# Reading a Nanobody Interface with a VOC Domain-Containing Protein

Our starting design is a nanobody that lays its CDR3 loop across the strands of its target, a VOC domain-containing protein.

Target sequence: MAIRKTYARLWVDDLDASLSSLRPLVGAEPDLRFAFDEIELAAIGDFLVIAGPPEERARYGHGSATVIVDDLDAVVAGLTASGGEITTPEATSPTGRYLYARHAGGAEVEYVEWVPELVDRIIGSRAVRR

Starting design: EVQLLESGGGEVQPGGSLRLSCAASGFTISNYQMSWYRQAPGKQREWVSIILDDGITLYAESVKGRFTISRDNAKNTLYLQMSSLRAEDTAVYYCARRDGPPLLGAPGSRKTYWGQGTLVTVKP

All structures and binding outcomes here come from computation, not measurement. Numbering runs sequentially along each chain rather than following an antibody scheme, and residues are the binder's unless marked as the target's.

In CDR3, P101 through L104 cover a hydrophobic surface that includes target F34, F36, L41, L48 and W114, while the G105 backbone hydrogen-bonds to target Y100 and E110. In CDR1, Y32 rests on target A35 and F36. In CDR2, I56 and L58 meet the target helix bearing E117, L118 and R121. We compare each candidate with the baseline, the best design so far.

## 1. L58N and A106I

True or false: with L58N and A106I, predicted binding falls below the baseline's.

Result: True, it is predicted to bind less well, so the baseline stays.

In the baseline, L58 lies against target T95, V115 and E117, and A106 against target Y60. The candidate cannot be placed reliably. Polar asparagine may sacrifice packing, or isoleucine may crowd the loop, but we cannot tell which.

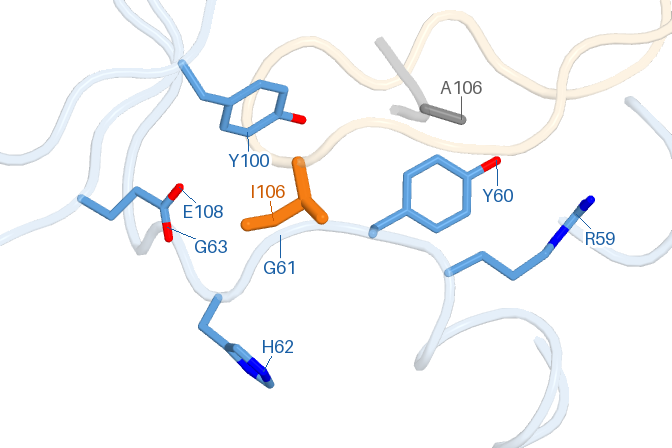
A106I, overlaid on the earlier pose near target R59, Y60 and Y100, with the old side chain gray, the new one orange and target residues blue. Throughout, dashed lines are the polar contacts of just the one model drawn; only those that persist from model to model count as bonds in the text.

## 2. P102N and S109T

Would the candidate with P102N and S109T outcompete the baseline for the target?

Result: Plausibly not; they look evenly matched in prediction, and we keep the baseline.

N102 gives up proline's packing against target F34, T95 and L118 but retains the backbone hydrogen bond to target W114. Position 109 makes no lasting contact either way. Gains elsewhere may compensate: K64 forms a salt bridge with target E117, and L103 reaches target F34.

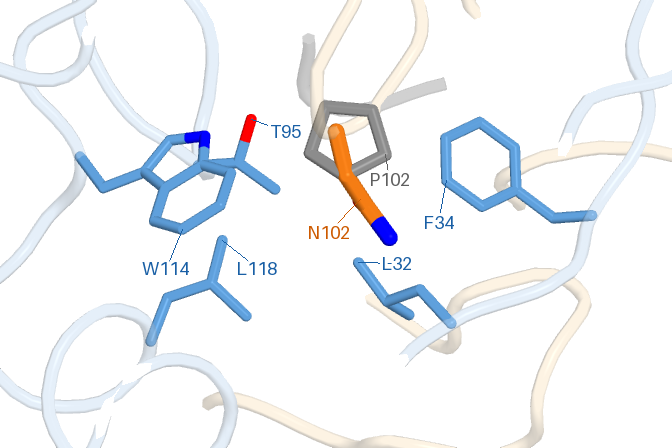
P102N beside target F34, T95, W114 and L118.

## 3. G100T

Is the G100T version a better binder than the baseline?

Result: Yes, it is predicted to be the better binder, and it becomes the baseline.

Glycine only grazes target F36, whereas threonine settles against target Y98, although L103 loses target L32. A small branched side chain plausibly helps by covering part of the aromatic ring and restraining CDR3.

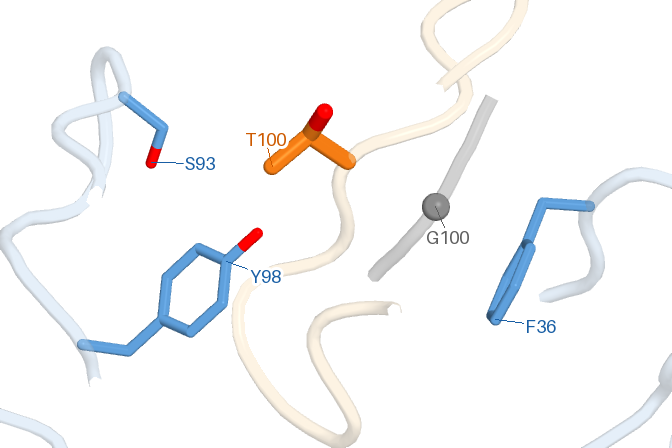
G100T with target F36, S93 and Y98.

## 4. I56F and K111Y

Do I56F and K111Y render the nanobody less effective at binding?

Result: No, it is computed to be more effective, and both carry forward.

F56 keeps target L118 and R121 and trades target I122 for E117, while nearby D54 gains a salt bridge to target R121. Y111 brushes target D37, where lysine had no lasting contact. A106 shifts from target Y60 to Y98, and G105 loses its bond to target Y100. A broad ring may suit the helix's long side chains, but neither substitution is tested alone.

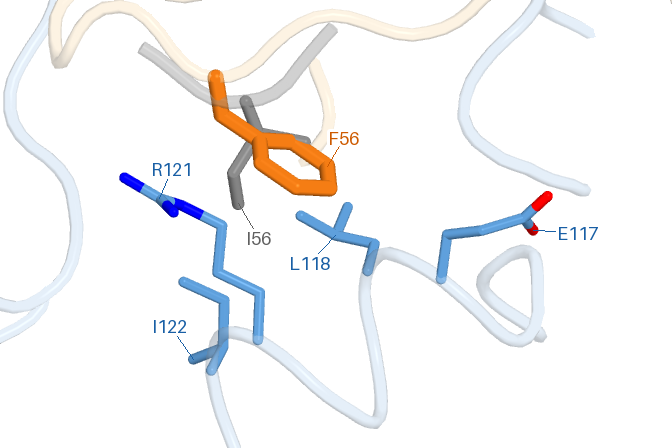
I56F beside target E117, L118, R121 and I122.

## 5. L52G

True or false: with L52G, the nanobody is no longer expected to bind as well as the baseline.

Result: True, predicted binding is far poorer, so leucine stays.

L52 only skims target T95 and L118, yet the glycine candidate has no dependable pose. Such light contacts do not explain so large a loss. Perhaps leucine supports the shape of CDR2, which flexible glycine cannot.

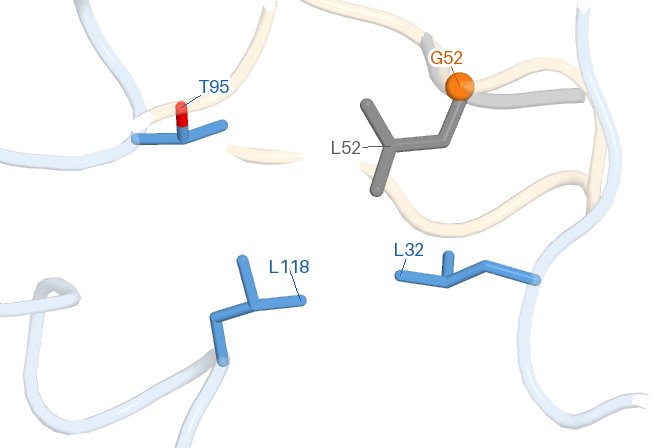
L52G, overlaid on the earlier pose near target L32, T95 and L118.

## 6. Q33L and P101F

Would a candidate carrying Q33L and P101F outcompete the baseline?

Result: Yes, the prediction suggests it would, and we adopt both.

L33 sits against target F34, which glutamine only grazed. Position 101 moves from target F34 and F36 to Y98, which T100 and A106 stop packing against, and G105 regains its bond to target Y100. Added hydrophobic surface plausibly suits these aromatic residues, though the credit belongs to the pair.

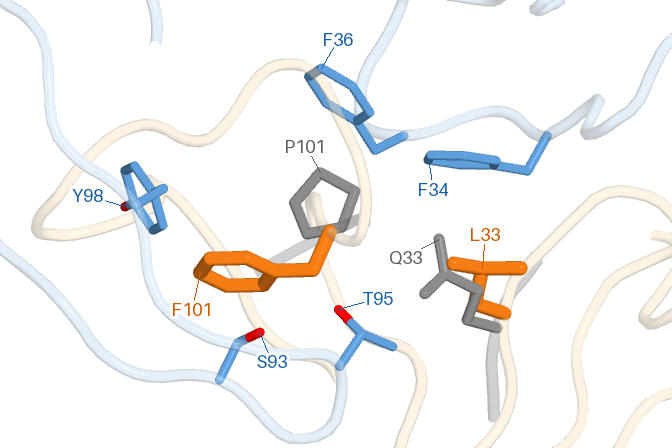
P101F and Q33L among target F34, F36 and Y98.

## 7. D53P, D99S, F101P and G105A

Do D53P, D99S, F101P and G105A make a better binder than the baseline?

Result: No, they are predicted to be on par, and the baseline stands.

P53 loses aspartate's hydrogen bond to the target R33 backbone and trades target L32 for F34. P101 returns from target Y98 to F34 and F36. A105 picks up target Y98 but loses the bond to target Y100, which A106 now supplies. Position 99 remains unengaged. These exchanges may simply cancel.

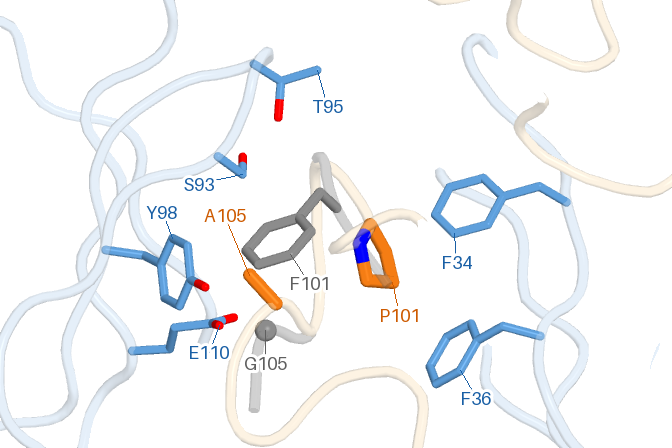
F101P and G105A with target F34, F36, Y98 and E110.

## 8. R98E and A106P

Do R98E and A106P make the nanobody less effective at binding?

Result: No, it is modelled as more effective, and both join the baseline.

P106 keeps a backbone hydrogen bond to target Y98 and now leans on that residue, leaving target Y60 to P107. Position 98 makes only glancing contacts before and after. D99 gains target F36, while L104 loses target F36 and L41. Proline may stiffen the loop usefully, but the charge reversal could also contribute.

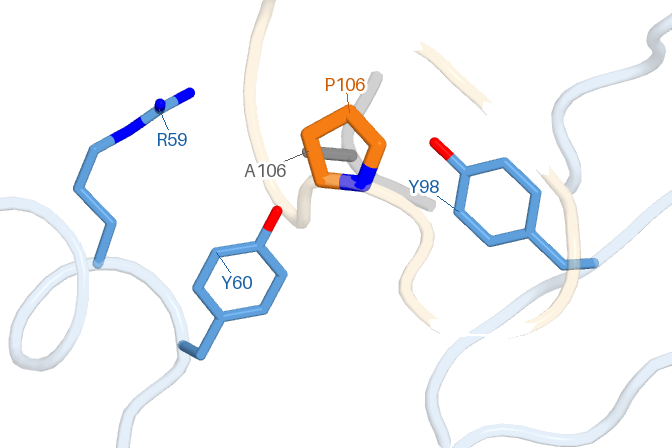
A106P near target R59, Y60 and Y98.

## 9. F101Q and G105L

True or false: with F101Q and G105L, modelled binding drops below the baseline's.

Result: True, it is expected to bind less well, and neither is kept.

Q101 exchanges target T95 for F34 and F36 and makes a backbone bond to target Y98, while P106 loses its own. L105 retains glycine's bonds and spreads over target T88, A91, Y98 and Y100. These broader contacts do not explain the decline; burying a polar amide or accommodating leucine may carry a cost.

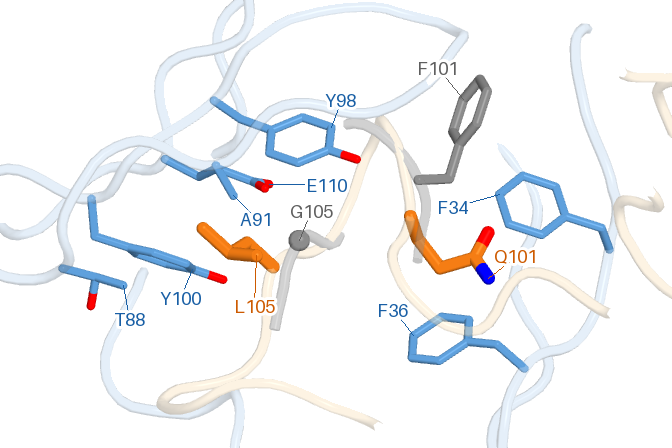
F101Q and G105L among target F34, F36, T88, A91, Y98 and Y100.

## 10. Y32H

Would the Y32H candidate outcompete the baseline?

Result: Plausibly not; predicted binding is evenly matched, so tyrosine stays.

Histidine holds on to target A35 but lets go of target F36. This suggests that a smaller ring suffices and that position 32 need not reach that phenylalanine.

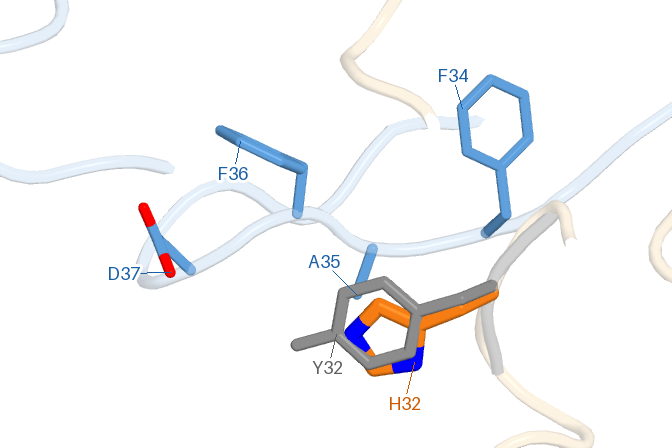
Y32H beside target F34, A35, F36 and D37.

## 11. L103I and G105A

Is the version with L103I and G105A a better binder than the baseline?

Result: No, the two are computed to be level, and the baseline is unchanged.

L103 reaches target Y7, L32, L41, A43, L48 and W114, with a backbone bond to target T66; isoleucine retains only target L48. A105 preserves glycine's bonds and adds packing against target Y98 and Y100. That gain, with L52 and L58 settling onto target L118, may offset the loss.

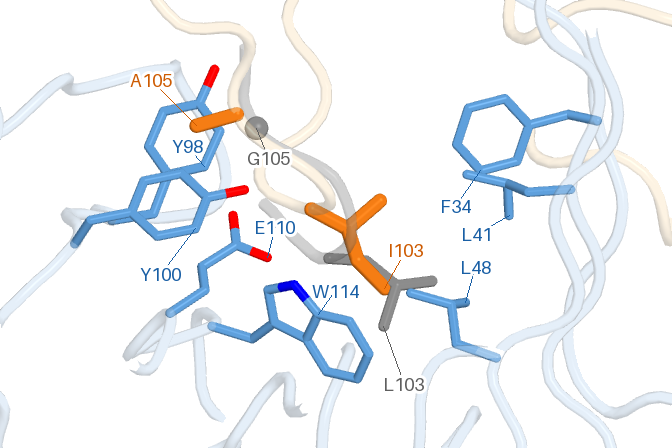
L103I and G105A with target L41, L48, Y98, Y100 and W114.

## 12. Y32V

Does Y32V render the nanobody less effective at binding?

Result: Yes, it is predicted to be less effective, and we set it aside.

Valine keeps target F36 but loses target A35, the reverse of histidine. D53 also loses target L32 and R33, including its hydrogen bond, despite new packing in CDR3. A ring at position 32 may help seat CDR1 and CDR2 along this strand.

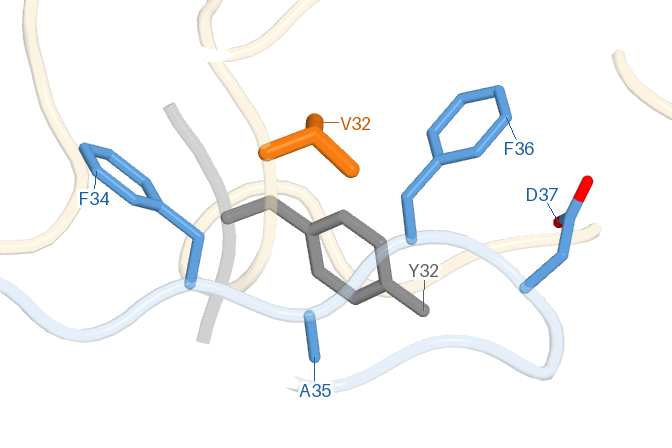
Y32V beside target F34, A35, F36 and D37.

## 13. Y32L and P102G

True or false: with Y32L and P102G, the nanobody falls short of the baseline's predicted binding.

Result: True, computed binding is weaker, so the baseline holds.

Like histidine, leucine keeps target A35 and loses target F36, while G102 preserves the backbone bond to target W114. The contacts therefore explain little. The missing ring, a looser CDR3, or both could be responsible.

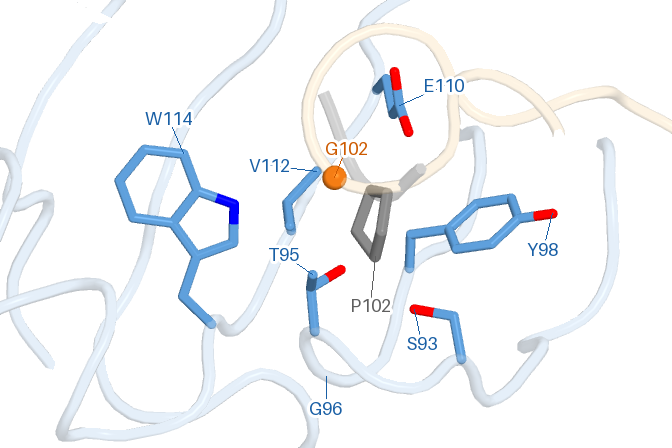
P102G near target T95, G96, Y98 and W114.

## 14. D99S, L103I, G105A and P107L

Would a candidate with D99S, L103I, G105A and P107L outcompete the baseline?

Result: Yes, it plausibly would by prediction, and all four carry forward.

P107 lay against target Y60 and Y100; L107 covers target R59, Y60 and G61 and makes a backbone-to-backbone hydrogen bond with target R59. Unlike proline, leucine has a backbone NH to offer. S99 eases away from target F36, I103 contacts target F36 and L48, and A105 again meets target Y98 and Y100. Since L103I with G105A was neutral, the gain likely involves P107L or D99S, perhaps in concert with that pair.

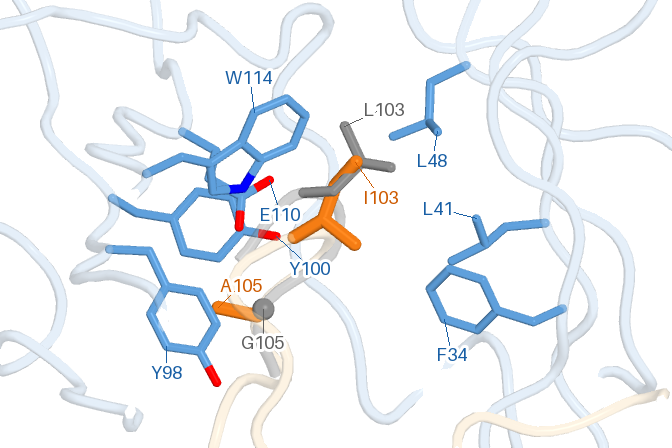
L103I and G105A with target F34, L48, Y98, Y100 and E110.

## 15. L33F and L58Y

Is the version with L33F and L58Y a better binder than the baseline?

Result: No, it is predicted to be a poorer binder, and we keep both leucines.

F33 keeps target F34 and adds target L32, while Y58 trades target L118 for T95 and V115. Elsewhere, target D37 loses its salt bridge with binder R97 and its hydrogen bond with binder Y32. The larger rings may shift the nanobody enough to break these polar links.

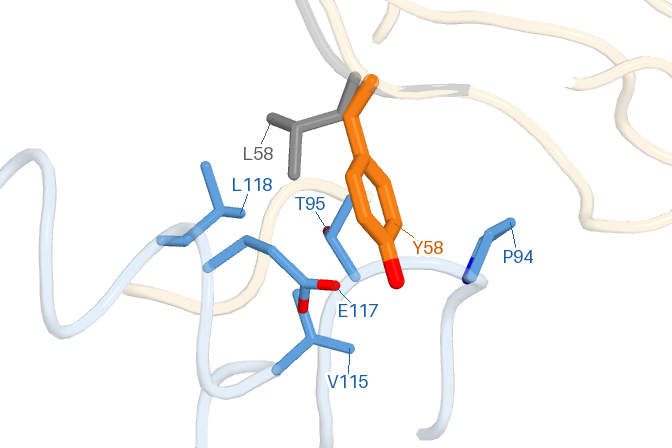
L58Y among target T95, V115, E117 and L118.

## What the target wants

Candidate 14 is the overall best, with far better predicted binding than the start. It carries Q33L, I56F, R98E, D99S, G100T, P101F, L103I, G105A, A106P, P107L and K111Y.

Final design: EVQLLESGGGEVQPGGSLRLSCAASGFTISNYLMSWYRQAPGKQREWVSIILDDGFTLYAESVKGRFTISRDNAKNTLYLQMSSLRAEDTAVYYCARESTFPILAPLGSRYTYWGQGTLVTVKP

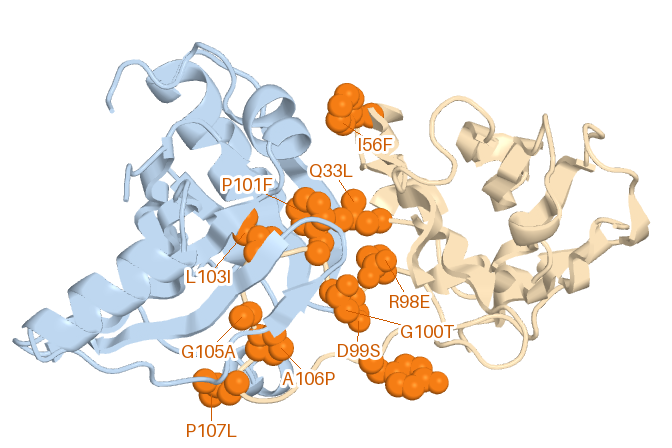
The final complex, with the target pale blue, the binder pale orange and side chains that differ from the start as orange spheres.

The predictions favor a CDR3 with threonine at 100 and hydrophobic residues from 101 to 107, covering target F34, F36, L48, Y60, Y98 and W114. Its backbone matters too, bonding to target R59, Y98, Y100, E110 and W114. Glycine or alanine fits at 105, and the best design follows it with proline and leucine.

Around that loop, they favor a ring at 32, leucines at 33, 52 and 58, and phenylalanine at 56. Salt bridges from D54, K64 and R97 reach target R121, E117 and D37, respectively.

They argue most clearly against glycine at 52 and valine at 32. Evidence from paired substitutions is less certain, but it cautions against larger rings at 33 and 58, glutamine at 101 with leucine at 105, leucine at 32 with glycine at 102, and asparagine at 58 with isoleucine at 106.